# A nanobody against TSSK from Mytilus coruscus

The target, TSSK (possibly a single domain of the protein): MNENGLMSVEATLSLFSQIVKAVEYCHSIGIAHNDIKLENVLLSNGCVKLADFGFAKSSVIVAESEEFCGTLPYAAPEVIMGMEHNTMKADMWSMGVMLYVMLFGAFPFSDSDATSMVQAQISNTLSFPENTNEMLKSLVSSMLEPFVEKRADASSVRLALSQF

The starting nanobody: QVQLQESGGGLVQPGGSLRLSCAASGSTSRIFMVGWYRQAPGKQRELVAAIFSDGTTVYADSVKGRFTISRDNAKNTVYLQMNSLKPEDTAVYYCTALIKGTLESYWGQGTQVTVSS

In silico complex, binder last:
Amino acid sequence: MNENGLMSVEATLSLFSQIVKAVEYCHSIGIAHNDIKLENVLLSNGCVKLADFGFAKSSVIVAESEEFCGTLPYAAPEVIMGMEHNTMKADMWSMGVMLYVMLFGAFPFSDSDATSMVQAQISNTLSFPENTNEMLKSLVSSMLEPFVEKRADASSVRLALSQF
Amino acid sequence: QVQLQESGGGLVQPGGSLRLSCAASGSTSRIFMVGWYRQAPGKQRELVAAIFSDGTTVYADSVKGRFTISRDNAKNTVYLQMNSLKPEDTAVYYCTALIKGTLESYWGQGTQVTVSS
């Protein structure tokens, strides 16, 4: 593992593909993780495992979210705002944040002011370093999509990854 | 505390127009976003349009060019002008306000919009 936290694009996508498969499986059996972040990705003898299901919930519930669960810089805007939401789609936002962090070493949206972060998320002010591959921008943007119905699900992300 | 009063829903023919109003009262100076969400039967509640305190607006692709969100600060009222209405716009429309800092959300009661011949 790279101690500096940045891997090659190829290594990143390989690792990310394994995480997507794990998330897709969970979603296929009706479970959302609700706390997807780099800290919950474990490497053990060449295997990738998703950990810390302490916040996992049924994905078919349109959650009455009176309590924020998860980790703020990874949280979808609808989660932060305490809105009814699809928990599987909220997982996919967090997957987009994770991929962005793996690729660029920084969060896509600043968490220093939660109000400003939500506005940036909803206004779709996502930016990428210069010369970022267009397919990669498209993949990340499909997950960091503030309009839930347009946001990619795990299956579509897995398919998109197969074209790299 | 913020209270939201919605009005303007109803039955309209395809191609018609409606204007929804969301009047806010209470501690309105802390509102940083007012949004319109809609929910059709059997579907999740989805964002339609939002306006931020700095005047920034956002729209769902399905309503761009047909719907306009606007604000009258003197009346503490946000409007959603809905033109060229289609049957797929049929839903209960909810106004919401999000509070700066706390991110607490307040919701209106919802108003039915039905587009049918």
């Amino acid at each position: 593992m790279n101690e500096n936290g940045l891997m090659s694009v190829e290594a990143t996508l390989s690792l990310f593909s394994q995480i997507v498969k794990a998330v897709e499986y969970c979603h296929s059996i009706g479970i959302a993780h609700n706390d997807i972040k780099l800290e919950n990705v474990l490497l053990s003898n060449g295997c990738v495992k998703l950990a810390d299901f302490g916040f996992a919930k049924s994905s078919v519930i349109v959650a009455e979210s009176e309590e924020f669960c998860g980790t703020l810089p990874y949280a979808a805007p609808e989660v932060i705002m305490g809105m009814e939401h699809n928990t599987m789609k909220a997982d996919m936002w967090s997957m987009g944040v994770m991929l962005y962090v793996m690729l660029f070493g920084a969060f896509p949206f600043s968490d220093s002011d939660a109000t400003s972060m939500v506005q940036a998320q909803i206004s779709n002010t996502l930016s990428f370093p210069e010369n970022t591959n267009e397919m990669l921008k498209s993949l990340v943007s499909s997950m960091l999509e503030p309009f839930v119905e347009k946001r990619a699900d795990a299956s579509s992300v897995r398919l998109a990854l197969s074209q790299f | 505390q913020v209270q939201l009063q919605e009005s303007g829903g109803g039955l309209v023919q395809p191609g018609g127009s409606l204007r929804l109003s969301c009047a806010a009262s209470g501690s309105t100076s802390r509102i940083f976003m007012v949004g319109w969400y809609r929910q059709a039967p059997g579907k999740q509640r989805e964002l339609v349009a939002a306006i931020f305190s700095d005047g920034t607006t956002v729209y769902a692709d399905s309503v761009k060019g047909r719907f306009t969100i606007s604000r009258d600060n003197a009346k503490n009222t946000v409007y959603l002008q809905m033109n060229s209405l289609k049957p797929e716009d049929t839903a209960v429309y909810y106004c919401t306000a999000l509070i700066k800092g706390t991110l607490e959300s307040y919701w209106g009661q919802g108003t039915q919009v039905t587009v049918s011949s």

The site on the target is mostly helical, comprising Ile80 and Met81, a stretch bearing Ala114, Thr115, Val118, Gln119, Ile122 and Ser123, and Glu149 and Lys150. Loops contribute Ile61, Met83, Glu84, Asp113 and Phe147. The nanobody starts with CDR1 and CDR2 along the Thr115 helix, CDR3 reaching from that helix to Met81, and its framework against Met83, Phe147 and Lys150.

Every structure and outcome here is computed, with nothing measured in the lab. Numbering runs sequentially along each chain, without an antibody scheme. Each round makes one substitution in the baseline, the best design up to that point.

## CDR3 at the target's methionines

Round 1 is Leu98→Phe in CDR3. Put simply, it is predicted to make the nanobody stick more tightly. The leucine touches target Met81, while the ring reaches Met83 as well. Flexible methionine side chains mould well to aromatic faces, which probably explains the gain. Nearby, binder Met33 picks up target Met81 and binder Leu103 picks up target Ile80, although binder Ser105 loses its hydrogen bond to the Met81 backbone. Phe98 enters the baseline.

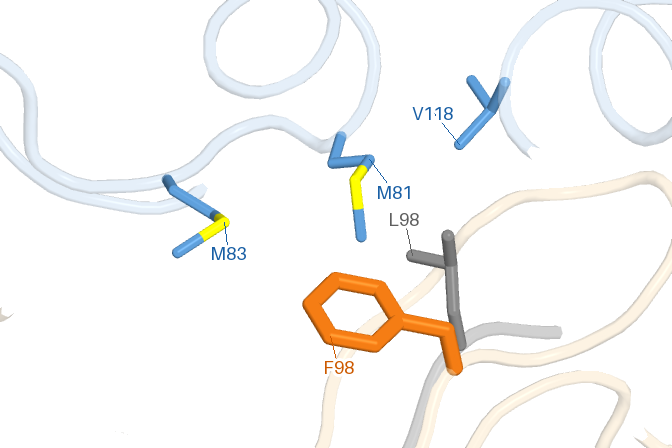
Leu98→Phe beside target Met81, Met83 and Val118, with the old side chain in gray, the new one in orange and target residues in blue. Each close-up shows one of several predicted models, with close polar atoms joined by dashes; only those that persist from model to model count as bonds in the text.

## CDR1 and CDR2 along the helix

In round 2, with Phe32→Ile in CDR1, predicted binding suffers badly. The phenylalanine rests against target Thr115, but the variant cannot be placed reliably, so there are no new contacts to read. Isoleucine is hydrophobic too, which suggests that the ring's shape or reach matters. Phe32 stays.

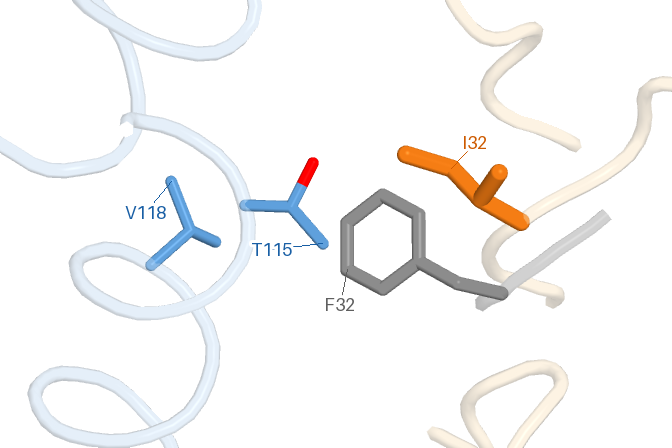
Phe32→Ile beside target Thr115 and Val118.

With Phe52→Leu installed in CDR2 for round 3, the nanobody is expected to be a far inferior binder. The ring lies over target Gln119 and Ile122, and with leucine no dependable complex emerges. I suspect the smaller side chain cannot cover both. The baseline keeps Phe52.

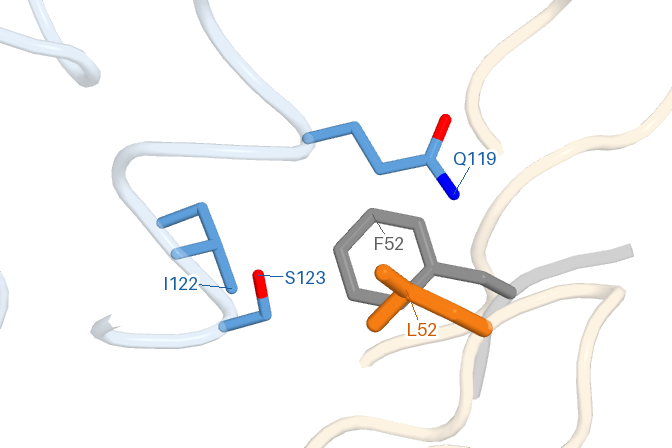
Phe52→Leu beside target Gln119, Ile122 and Ser123.

If I had to sum up the prediction for round 4, Phe32→Tyr, it would be much worse. The ring that meets target Thr115 gains only a hydroxyl, yet the binding mode becomes uncertain. That group may lack room or a hydrogen-bonding partner, and the substitution is dropped.

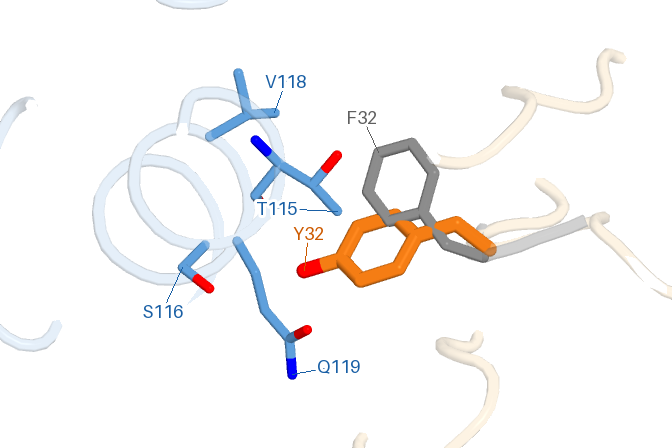
Phe32→Tyr, with the variant laid onto the earlier design's pose, beside target Thr115, Ser116, Val118 and Gln119.

## Around target Thr115 and Gln119

Round 5 brings Gly101→Asp in CDR3, which is predicted to tighten the nanobody's hold. The backbone hydrogen bond to target Thr115 survives, and the only new feature is a carboxylate near target Asp113, which ought to be repulsive. The contacts do not explain the gain, though replacing a glycine may steady the loop. Asp101 is carried forward.

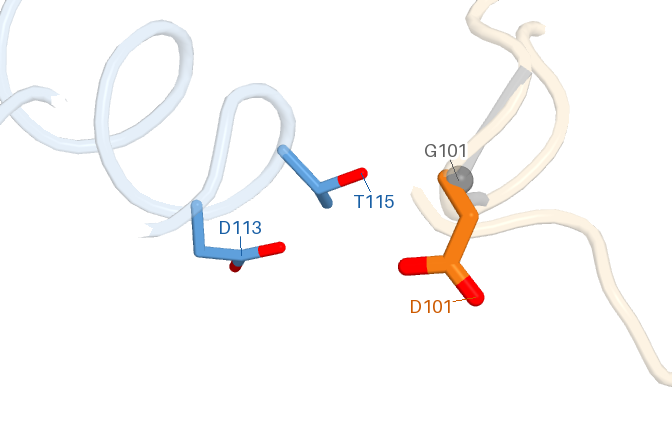
Gly101→Asp beside target Asp113 and Thr115.

As for Thr56→Phe in CDR2, round 6, modelled binding falls sharply. The threonine only grazes target Gln119 and Ser123, and the variant has no trustworthy placement. A bulky ring may suit this polar edge poorly, so a light contact need not mean space to fill. Thr56 remains.

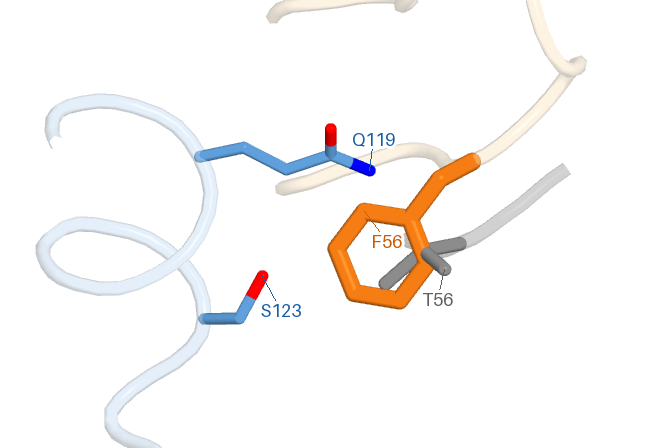
Thr56→Phe beside target Gln119 and Ser123.

Round 7 installs Phe32→His, and the result is predicted to be a much poorer binder. Histidine offers target Thr115 a smaller, more polar ring, and the complex is again unresolved. Flatness alone seems insufficient, and the baseline is unchanged.

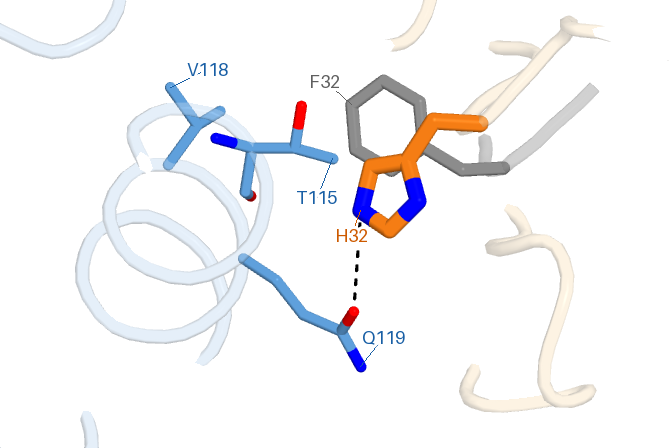
Phe32→His beside target Thr115, Val118 and Gln119.

## CDR3 between target Ile80 and Val118

In a word, the prediction for round 8, Leu103→Phe, is better. In the baseline the leucine contacts only target Ile80, whereas the ring also meets Met81, Ala114, Thr115 and Val118. It appears to fill a largely nonpolar hollow, bridging the two helical parts of the patch. Binder Asp101 also makes an additional hydrogen bond to target Thr115. Phe103 joins the baseline.

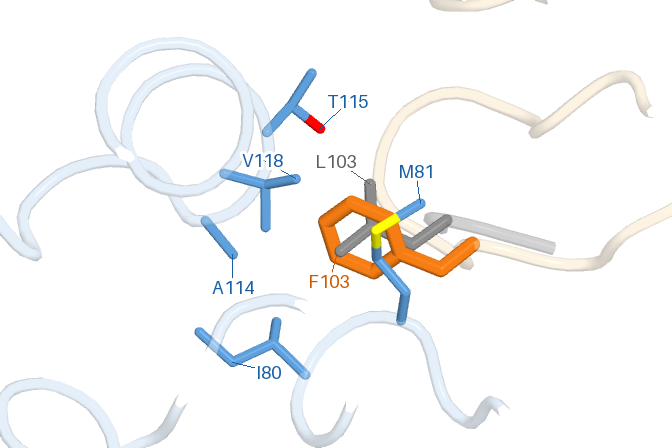
Leu103→Phe among target Ile80, Met81, Ala114, Thr115 and Val118.

Round 9, Phe103→Trp, is predicted to make the nanobody stick far less tightly. The indole touches the same target residues as the phenyl ring, but binder Met33 loses a contact it has by now made with target Ile122. Perhaps the larger ring props the interface open. An unchanged set of neighbours evidently does not guarantee an equal fit, and Phe103 is kept.

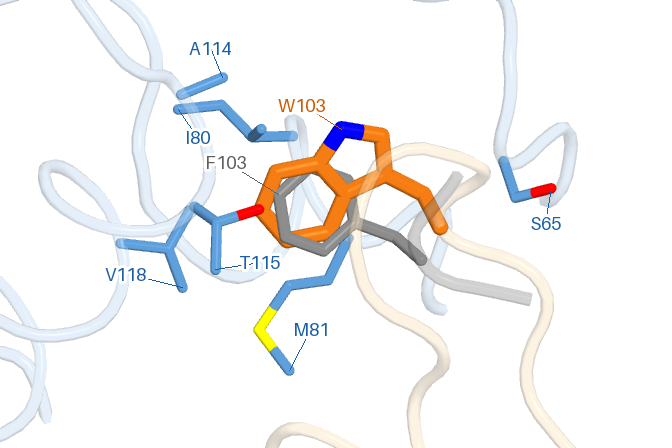
Phe103→Trp among target Ser65, Ile80, Met81, Ala114, Thr115 and Val118.

On the matter of Phe103→Pro, round 10, predicted binding deteriorates greatly. Proline merely brushes target Ile80, Met81 and Gly82, giving up Ala114, Thr115 and Val118, and binder Met33 again leaves target Ile122. It probably underfills the hollow and may distort the loop. Of the sizes tried, phenylalanine seems to fit best, and it stays.

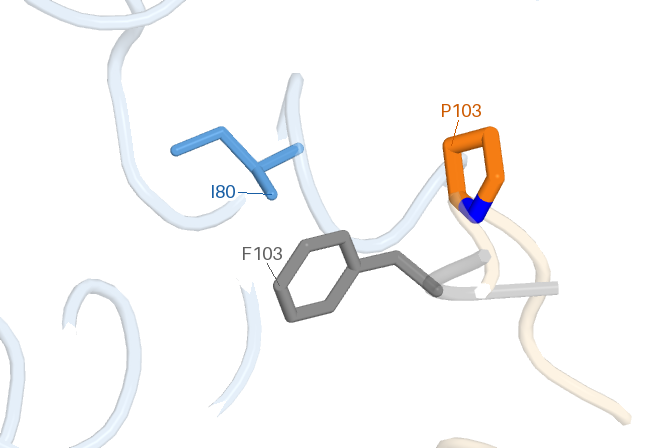
Phe103→Pro beside target Ile80, with the old binder laid onto the new pose.

## The helix face from target Thr115 to Ser123

With Val58→Met in CDR2, round 11 yields a far weaker binder in the prediction. Valine sits against target Ile122 and Ser123; methionine keeps Ile122 but trades Ser123 for Phe147. A compact, branched side chain may seat better here than a long, flexible one, despite the new hydrophobic contact. Val58 is retained.

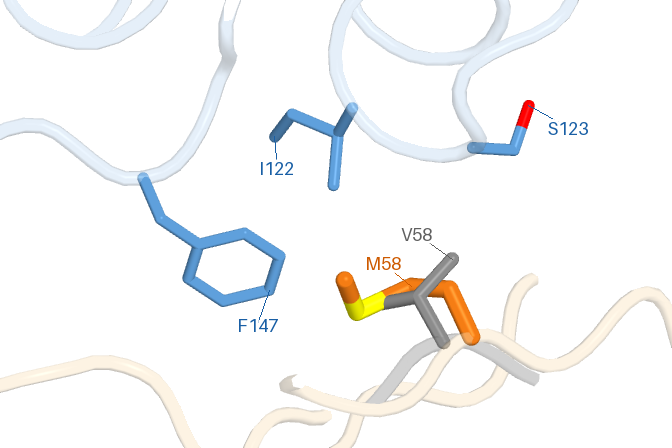
Val58→Met beside target Ile122, Ser123 and Phe147.

Round 12 returns to Phe32→Tyr on the current baseline, and the computed verdict is much worse. Phe32 now lies against target Val118 as well as Thr115, a setting likely to disfavor a hydroxyl. The variant again finds no convincing orientation, so the CDR3 changes have not made tyrosine acceptable, and it is discarded.

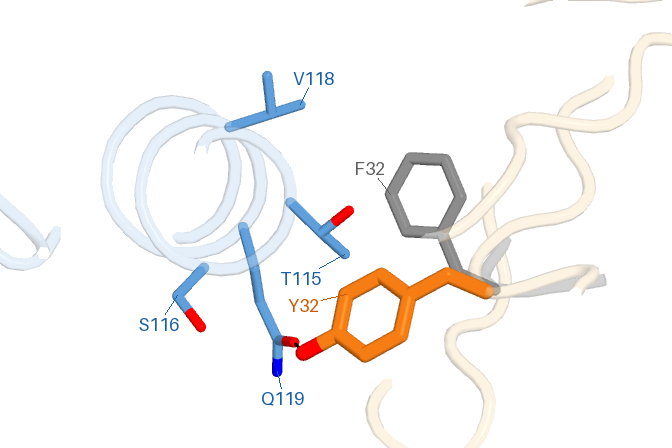
Phe32→Tyr beside target Thr115, Ser116, Val118 and Gln119.

Put simply, Phe32→Ser in round 13 is expected to loosen the nanobody's grip drastically. No reliable complex forms in the prediction. Serine is presumably too short and polar to replace the ring over target Thr115 and Val118, and Phe32 stays.

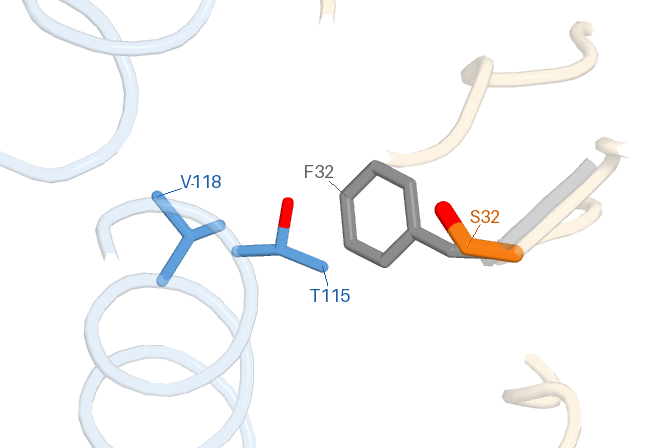
Phe32→Ser, with the variant laid onto the earlier design's pose, beside target Thr115 and Val118.

With Phe52→Asn in round 14, predicted binding suffers heavily. An amide could in principle hydrogen-bond to target Gln119, but offers little to Ile122, and the variant's position is left in doubt. As with leucine, losing the broad ring is the likely cost. The baseline stands.

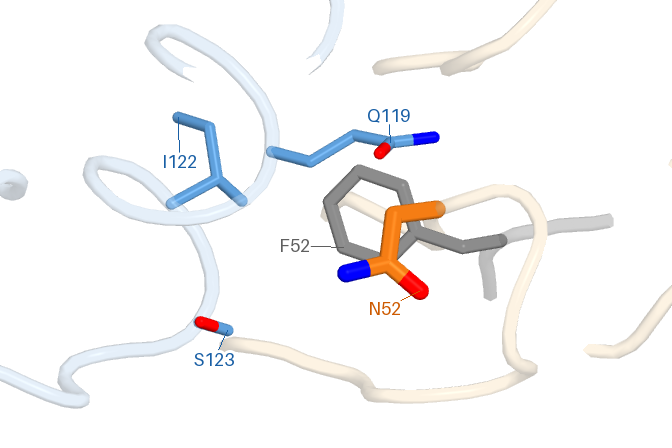
Phe52→Asn beside target Gln119, Ile122 and Ser123.

## Rings across the centre of the site

Once Phe98→Gly is installed in round 15, the nanobody is modelled as a far inferior binder. The side chain spanning target Met81 and Met83 is gone, and so is any well-defined complex. The order of phenylalanine, leucine, then glycine suggests that this position rewards nonpolar coverage of the methionines. Phe98 remains.

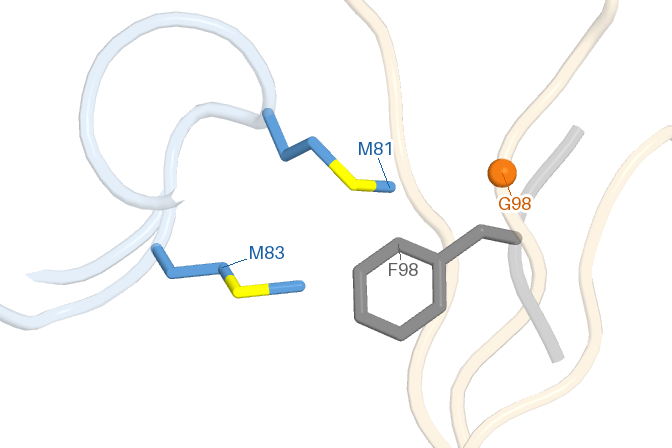
Phe98→Gly beside target Met81 and Met83.

Round 16 revisits Phe32→His, and I would sum up the prediction as much worse. This time there are contacts to read. Histidine keeps touching target Thr115, swaps Val118 for Gln119, and hydrogen-bonds to Gln119 and the Thr115 backbone. Binder Phe98 gains target Val118, and binder Ser105 recovers its bond to the target's Met81 backbone.

Against that, binder Met33 loses target Ile122, binder Phe98 loses target Met83, and binder Phe103 loses target Met81. The new hydrogen bonds apparently cannot repay the disturbed hydrophobic packing, so the substitution is rejected.

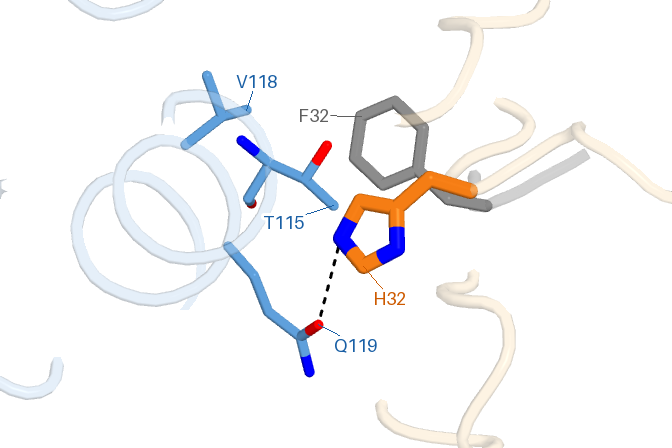
Phe32→His beside target Thr115, Val118 and Gln119.

Round 17, Phe52→Tyr, is predicted to make the nanobody stick much less tightly. Although an aromatic ring is still available for target Gln119 and Ile122, the variant cannot be docked with confidence. Together with leucine and asparagine, this suggests a snug site that needs a ring but cannot accommodate a hydroxyl. Phe52 is kept.

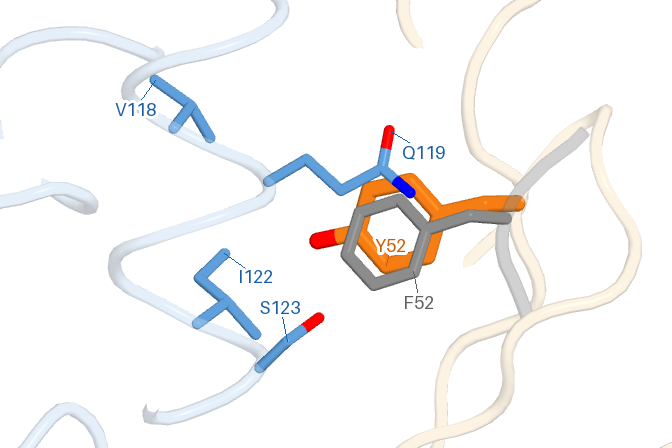
Phe52→Tyr beside target Val118, Gln119, Ile122 and Ser123.

## The assembled interface

The best design overall comes from round 8 and carries Leu98→Phe, Gly101→Asp and Leu103→Phe, all in CDR3. It is predicted to bind far better than the starting nanobody, though confidence in its modelled interface is only moderate.

Its sequence: QVQLQESGGGLVQPGGSLRLSCAASGSTSRIFMVGWYRQAPGKQRELVAAIFSDGTTVYADSVKGRFTISRDNAKNTVYLQMNSLKPEDTAVYYCTAFIKDTFESYWGQGTQVTVSS

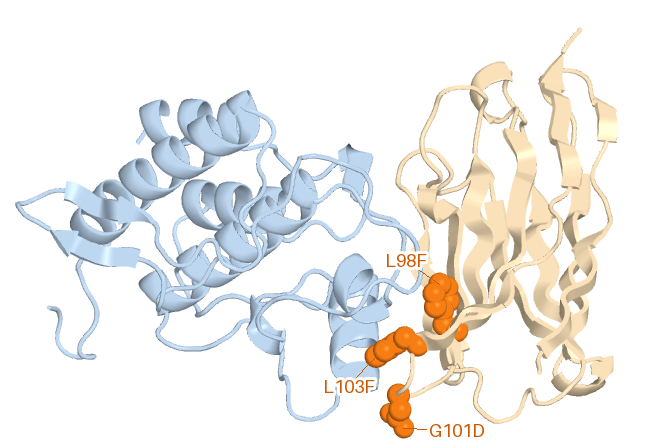
The whole final complex, with the target in pale blue, the binder in pale orange and the side chains that differ from the start as orange spheres.

## What this target wants

The predictions favor phenylalanine at four binder positions: 32 against target Thr115 and Val118, 52 over Gln119 and Ile122, 98 across Met81 and Met83, and 103 in the hollow running from Ile80 to Val118. They also prefer aspartate to glycine at binder position 101, hydrogen-bonded to target Thr115 despite nearby Asp113, and compact side chains at 56 and 58.

Supporting contacts, never tested by substitution, include binder Met33 with target Met81 and Ile122, and binder Asp54 with target Gln119. In the framework, Tyr37 and Trp107 meet target Met83, Leu47 and Ala60 meet target Phe147, and Asp61 forms a salt bridge with target Lys150. Binder Glu46 lies near target Glu149, a possible repulsion that remains unexplored.

The predictions argue against shrinking any of the four rings, adding polarity at 32 or 52, enlarging 103 to tryptophan, or adding bulk at 56 and 58. Above all, they favor closely fitted nonpolar rings over this patch, even where a polar side chain offers extra hydrogen bonds.